# A minibinder against a Pantoea glycerol-3-phosphate dehydrogenase domain

The starting design was a 63-residue minibinder that laid the first and third of its three helices against its target, a glycerol-3-phosphate dehydrogenase C-terminal domain-containing protein from Pantoea. All structures and binding changes described here were computed rather than measured.

Target sequence: MPIGGGRDFPAPSGQTAWLAQLAQQYSLPLSRVSQLVRRYGSRALPILQIIQQQGEQPLQHHAGYSDLELRYVIEHEQVQQLEDLLVRRTSLAICGELTPSLVAEIAELMADLRGWNSTQRQHHLHSCCASLARQHGLTRLNPTLFQEETRHVSQ

Starting binder: MNEYFEYAKRFAEDELKDNPKGLKKFKKLLKKKYEEYLKKGGNPKYAHQAYYELKAEARKLAQ

Modelled complex:
């Protein structure tokens, strides 16, 4: 259930000014700050701090999420399996936005954070795709397609 | 060292564990890109781009 941090939120009449203040304070576009606050409520504040300190980069295969945003979610929002992130902690699966290249990109980010070697990376990716196909009907995320989608040079 | 460079290094050590000549070649490239990162004032956009280029090179060397 999405539960906003009502204590830290201004009344609706003051929310536009508050968002503009955050955008100015953190040197981010108002649209990006609004997006983060909509997703995370008051938990957007620690994410804004990390972005200001380190500089976020949008994902290559989805401009609406970033590397630092997903790192925060993976580390703080009870992400055990790759599926938790794709289905339950982001809107990606629900909005029909998962592609093989996006799943591969996010899997690599999670693998970096968890210290997975090549064998573990493949195991977790295949397990996630099998679960998405079986439990959520996402049969287009075939592991064979990941190799074709994630390589940028002919072999 | 910036986190992206550490991620790329660890990736390459696994990909090239049986190819010491390839790993040596990779480490020369890693050093060059890290020095450029420092010259660019520690620019995170450069680190992000270098990360993908380094991982692509490690995969190429592993072939």
């Amino acid at each position: 259930m999405p539960i906003g941090g009502g204590r830290d939120f201004p009344a609706p009449s003051g929310q536009t000014a508050w968002l503009a203040q955050l955008a100015q304070q953190y040197s981010l576009p108002l649209s990006r700050v609004s997006q983060l606050v909509r997703r995370y409520g008051s938990r957007a504040l620690p994410i804004l701090q990390i972005i200001q300190q380190q500089g976020e980069q949008p994902l290559q295969h989805h401009a609406g999420y970033s590397d630092l945003e997903l790192r925060y979610v993976i580390e703080h929002e009870q992400v055990q399996q790759l599926e938790d992130l794709l289905v339950r902690r982001t809107s990606l699966a629900i909005c029909g936005e998962l592609t093989p290249s996006l799943v591969a990109e996010i899997a690599e980010l999670m693998a970096d954070l968890r210290g997975w070697n090549s064998t573990q990376r493949q195991h977790h990716l295949h397990s996630c795709c099998a679960s998405l196909a079986r439990q959520h009907g996402l049969t287009r995320l075939n592991p064979t397609l990941f190799q074709e989608e994630t390589r940028h040079v002919s072999q | 060292m910036n986190e992206y460079f550490e991620y790329a290094k660890r990736f390459a050590e696994d990909e090239l564990k049986d190819n010491p000549k390839g790993l040596k070649k990779f480490k020369k490239l890693l050093k060059k890109k890290y020095e450029e990162y420092l010259k660019k004032g520690g620019n995170p956009k450069y680190a992000h781009q270098a990360y993908y280029e380094l991982k692509a090179e490690a995969r190429k060397l592993a072939q």

On helix 1, binder E3 paired with target R71, Y7 and R10 met target D112, and D14 hydrogen-bonded to target S118. On helix 3, binder K45 and H48 rested against target Q57, Y51 hydrogen-bonded to target D112, and K55 paired with target E108.

Each candidate carried substitutions in the binder and was compared with the parent, the best design so far. Substitutions were kept only when a candidate became the parent.

## Helix 3 and the target's acidic surface

The first candidate combined A58V and R59K near the end of helix 3. Binder A58 had no steady contact, and R59 only grazed target E108. The pair came out far ahead in the prediction and became the parent.

Binder K59 formed a salt bridge with target E108, while V58 stayed out of contact. The whole binder also shifted: its Y4 traded target D67 for Q54, its F11 settled against target E108, and its H48 left target Q57. The charge pairing plausibly helped, but neither substitution was tested alone.

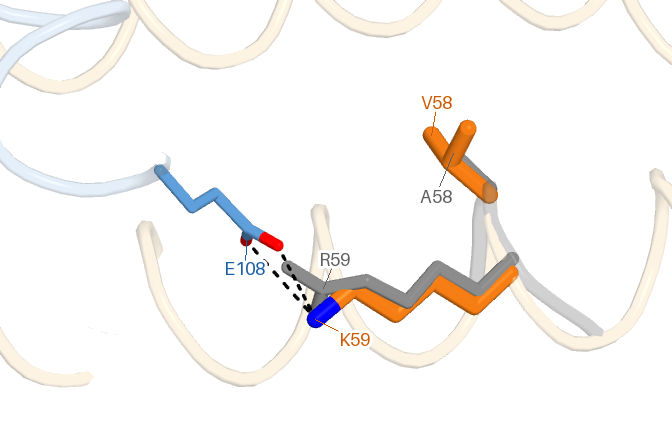
R59K and A58V beside target E108, with the old binder laid onto the new pose; old side chains are gray, new ones orange and target residues blue. The close-ups each come from a single predicted structure, whose polar contacts are dashed; a bond that most other predictions lack is treated as absent in the text.

Next came E53K, at a helix 3 position with no lasting target contact. It was predicted to weaken binding sharply, and the binder could no longer be placed reliably. The contacts did not explain this, though reversing a charge may have disturbed the binder itself.

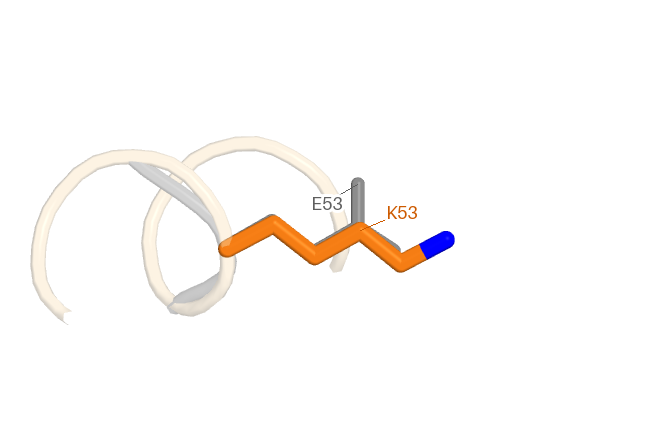
E53K on the parent's pose, with no target residue close enough to draw.

D14Q, K45N and Q49T arrived together. Binder D14 lay against target N117, hydrogen-bonded to target S118 and paired with target R121; K45 leaned on target Q53 and Q54, and Q49 brushed target Q57. The candidate fell far behind in the prediction, with no dependable binding arrangement. Glutamine lacks aspartate's charge and asparagine lacks lysine's reach, so either loss could have mattered.

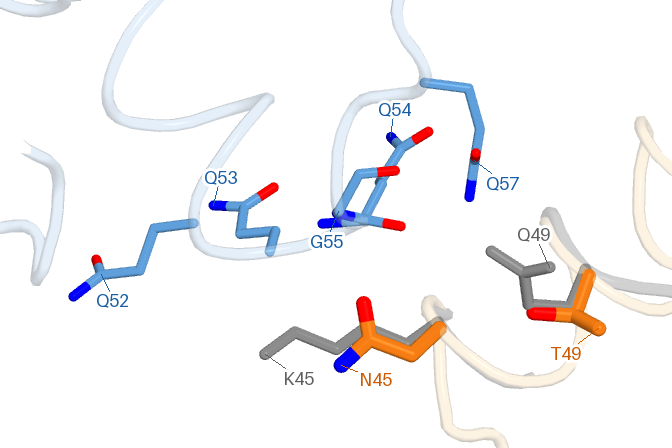
K45N and Q49T on the parent's pose, near target Q52, Q53, Q54, G55 and Q57.

## Helix 1 and the surface around target D112

Y7K and F11Y changed two aromatic residues: binder Y7 rested on target D112 and L113, and F11 on target E108. The combination was predicted to be very damaging. No clear docking position emerged. Lysine may have covered the surface less well than a flat side chain, or the added hydroxyl at position 11 may have fitted poorly.

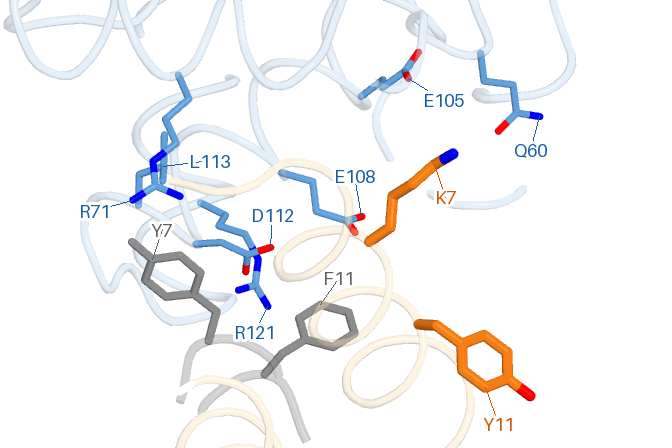
Y7K and F11Y on the parent's pose, with target residues including R71, E108, D112 and L113.

Another candidate joined F11K, Q49T and Y52Q. Binder F11 touched target E108, Q49 skimmed target Q57, and Y52 lay against that glutamine while hydrogen-bonding to target D67. Predicted binding weakened greatly, and the binder's placement became uncertain. Removing two broad rings probably cost packing surface, although the individual effects could not be separated.

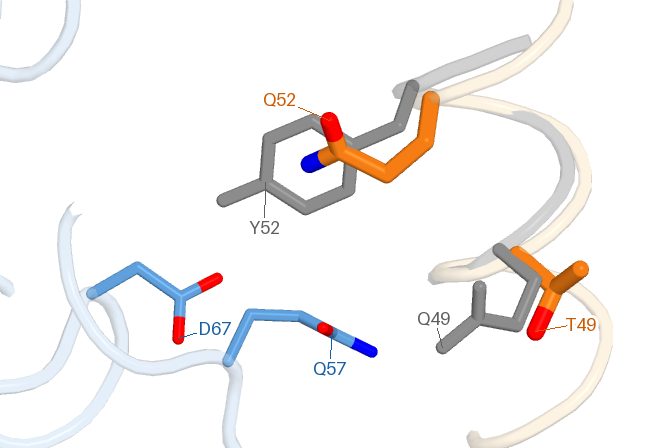
Y52Q and Q49T on the parent's pose, beside target Q57 and D67.

A12G removed a methyl group from a helix 1 residue that had no steady contact with the target. This candidate came out ahead in the prediction and became the parent. Binder G12 made no contact either, so the interface offered no explanation; glycine usually makes a helix less stable.

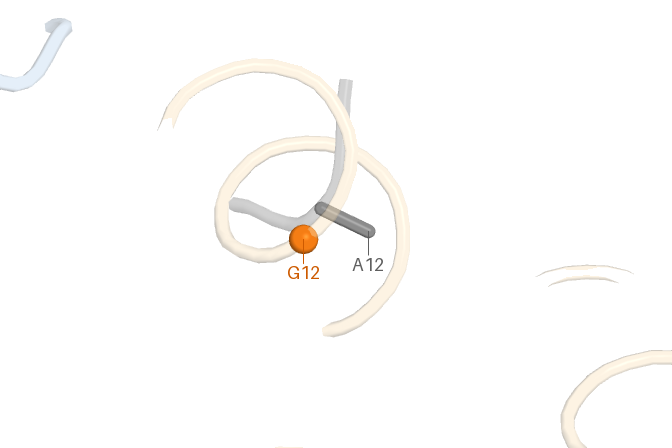
A12G, with no target residue near enough to be shown.

E3R and K55T altered charged residues on both contacting helices. Binder E3 formed a salt bridge with target R71, and K55 bridged target E108 and D112. The prediction put this candidate far behind, without a trustworthy pose. Arginine would have faced a like charge, and threonine is short and neutral, so lost charge pairing was a likely cause.

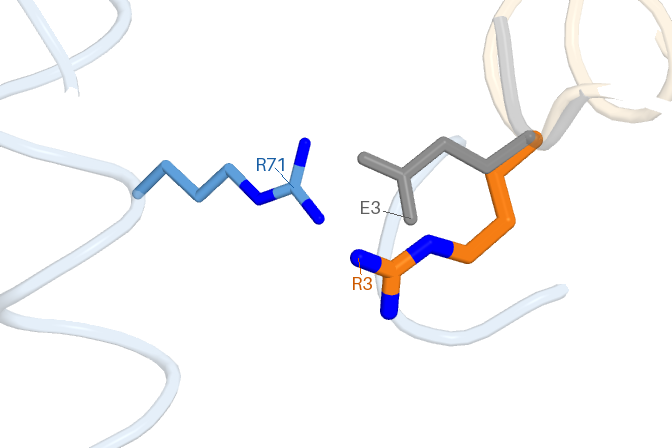
E3R on the parent's pose, next to target R71.

Y7R was tried with L30F in helix 2 and G42N in a loop. Of the old binder residues, only Y7 steadily touched the target, at D112 and L113. The set was predicted to be advantageous, and all three substitutions passed into the new parent.

Binder R7 still lay against target D112 and L113, despite sitting near the positive target R71. Binder F30 and N42 made no steady contacts, and Y51 lost its packing against target D112 but kept its hydrogen bond. Arginine's flat, charged end may have suited this acidic patch, though the gain belonged to the set as a whole.

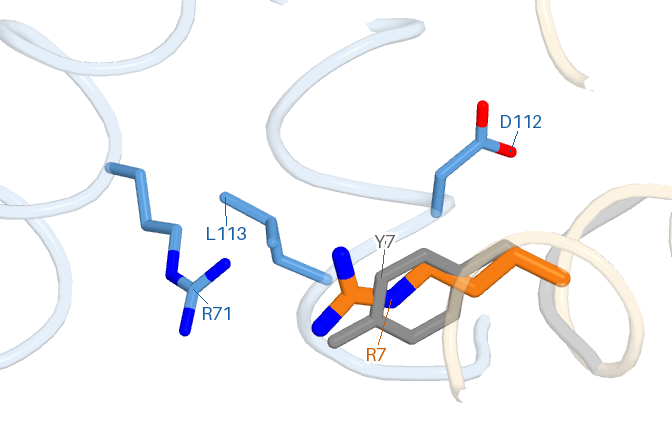
Y7R among target R71, D112 and L113.

## The glutamine-rich stretch and the surface near target R121

E15F and P44E affected opposite ends of the interface, where binder E15 paired with target R121 and P44 rested on target Q53. Together they were predicted to weaken binding severely. The complex had no well-defined arrangement. An exposed phenylalanine, or the loss of proline near the start of helix 3, might have been responsible.

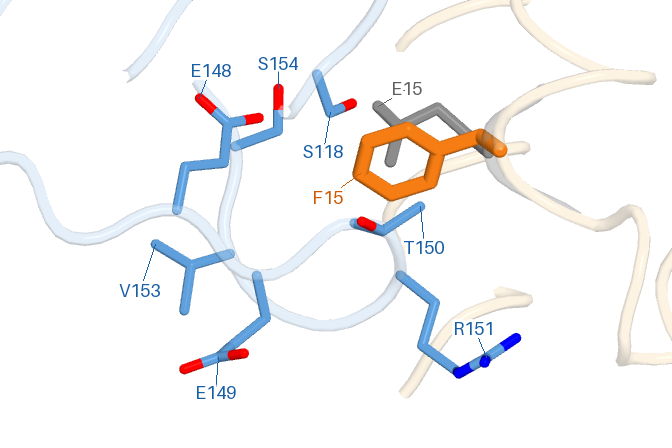
E15F with target residues including S118, E148, E149 and R151.

R10K was then paired with H48Y. Binder R10 hydrogen-bonded to the backbone of target D112 and touched target G115. Binder H48 nestled against target E56 and L68, hydrogen-bonding to target D67 and the backbone of target Q54 and G55. This candidate finished far behind in the prediction and could not be docked with confidence. The larger tyrosine probably could not reproduce histidine's hydrogen bonds, though R10K may also have contributed.

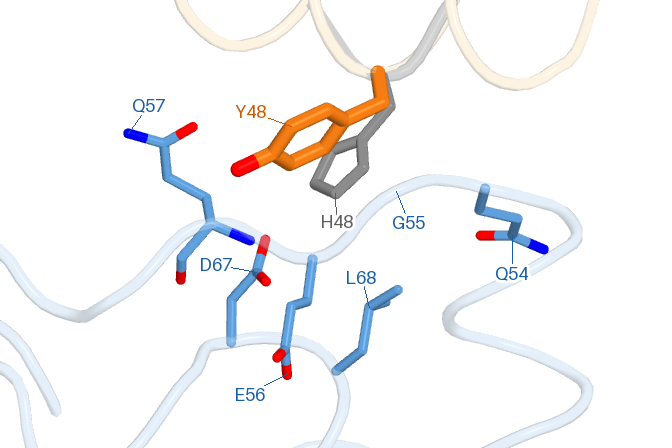
H48Y on the parent's pose, with target Q54, G55, E56, Q57, D67 and L68.

K45Q and K55V replaced two helix 3 lysines. Binder K45 hydrogen-bonded to the backbone of target Q52 and lay along target Q53 and Q54, while K55 paired with target E108 and D112. The change was predicted to be highly damaging, leaving no settled pose. Valine cannot form salt bridges, and glutamine may have held the target backbone less well.

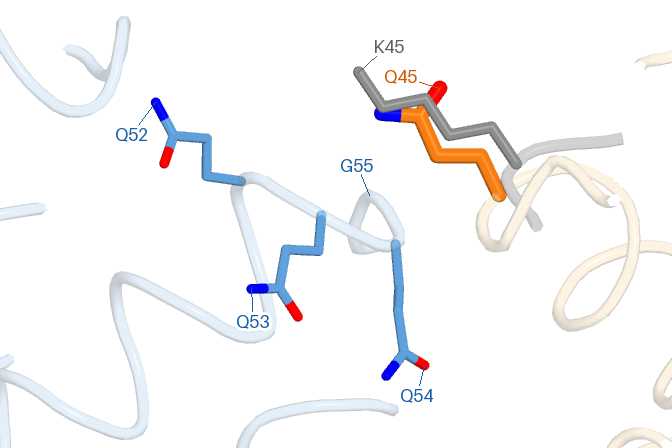
K45Q beside target Q52, Q53, Q54 and G55.

R10K returned alongside Y51R. Both old residues hydrogen-bonded to target D112, binder R10 to its backbone. Predicted binding was much weaker. Binder R51 gained a salt bridge with target D112, K10 bonded to the backbone of target G115 instead, and Q49 hydrogen-bonded to target Q57. However, binder R7, F11 and D14 lost their packing on target D112, E108 and N117, respectively. The new polar contacts apparently did not repay the looser fit of helix 1.

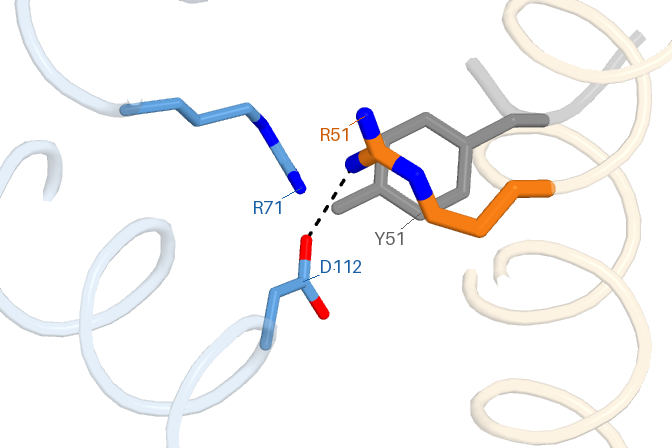
Y51R with target R71 and D112.

K45I changed only the lysine that lay along target Q52, Q53 and Q54. It came out far behind in the prediction, with no reliable placement. Branched, nonpolar isoleucine cannot donate a side-chain hydrogen bond, which suggested that this site favored lysine's long reach and charged tip.

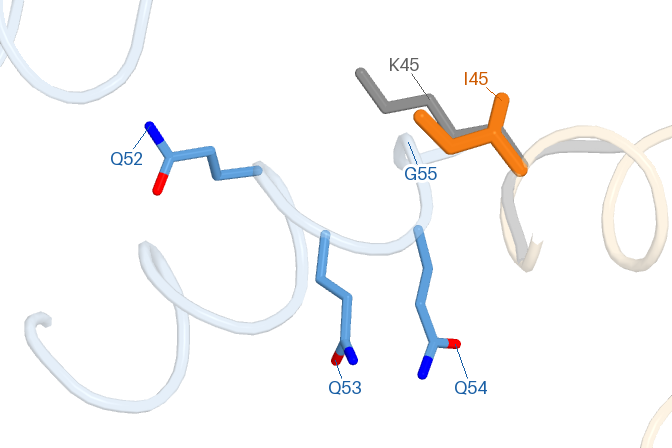
K45I on the parent's pose, near target Q52, Q53, Q54 and G55.

E15Y, H48K and Q49K followed. Binder E15 paired with target R121, H48 sat between the target's Q54–E56 stretch and its D67 and L68, and Q49 had no steady partner. The trio was predicted to weaken binding greatly, and no convincing complex formed in the model. Flexible lysine may have been a poor replacement for histidine's ring, although its effect was not isolated.

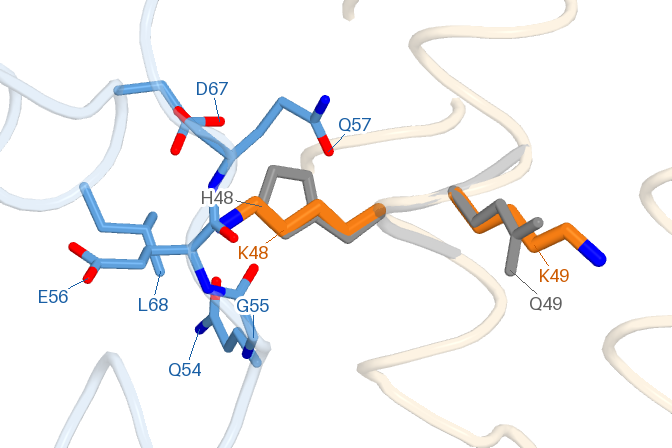
H48K and Q49K on the parent's pose, with target Q54 through Q57, D67 and L68.

F11L, K45M and Y51W changed the binder residues that touched target E108, Q52–Q54 and D112, respectively. The prediction placed this candidate far behind the parent. Its pose was unresolved, perhaps because methionine lacks lysine's amino group, tryptophan lacks tyrosine's hydroxyl, or leucine covers less surface than phenylalanine.

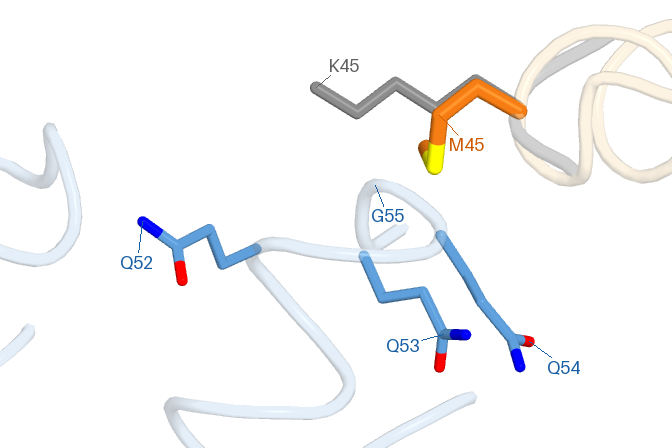
K45M on the parent's pose, beside target Q52, Q53, Q54 and G55.

E15K reversed the charge of the binder residue paired with target R121. It was predicted to be tolerated, with essentially no change, and the parent was retained. Binder K15 sat near the like charge of target R121 but formed a salt bridge with target E148, while binder Y51 regained packing on target D112. These gains may have offset the lost pairing.

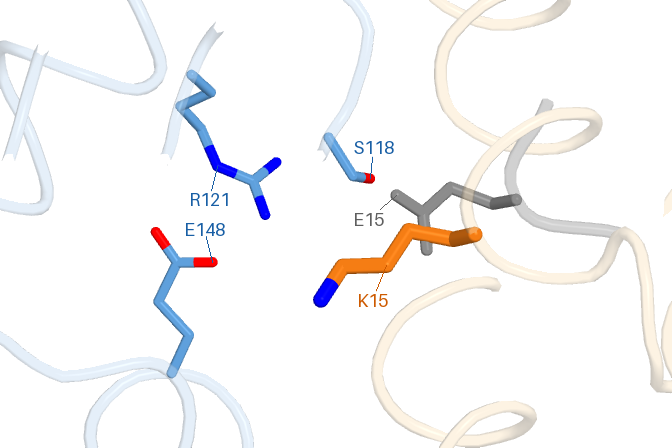
E15K with target S118, R121 and E148.

## The interface as a whole

The best design carried Y7R, A12G, L30F, G42N, A58V and R59K. It came out far ahead of the starting design in the prediction, with a confidently modelled interface.

Final binder: MNEYFERAKRFGEDELKDNPKGLKKFKKLFKKKYEEYLKKGNNPKYAHQAYYELKAEVKKLAQ

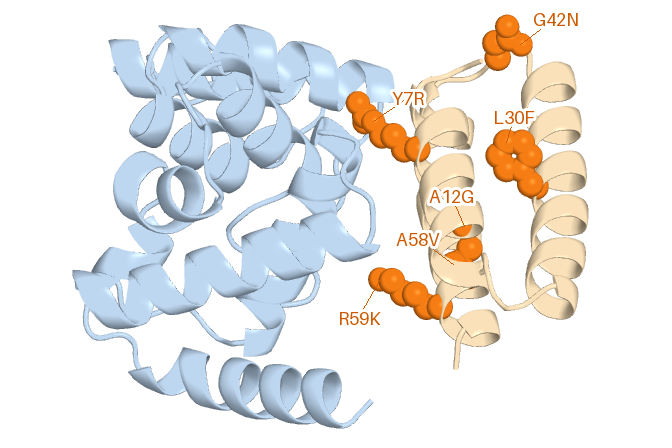
The final complex, with the target pale blue, the binder pale orange and side chains that differ from the start as orange spheres.

The predictions favored a binder that met the target's acidic E108 and D112 with positive side chains at positions 7, 10, 55 and 59, supported by phenylalanine at 11 and tyrosine at 51. Against the target's glutamine-rich stretch and D67, they favored lysine at binder position 45, histidine at 48 and tyrosine at 52. Acidic binder E3 and D14 were retained opposite target R71 and S118, whereas position 15 accepted either charge.

The clearest changes to avoid were K45I and E53K, each predicted to be very damaging alone. Replacing binder R10, F11, H48, Y51 or K55 also fared poorly, but always in combination, so those preferences were less certain. Overall, the predictions favored adding complementary charge while preserving the existing packing and hydrogen bonds to the target backbone.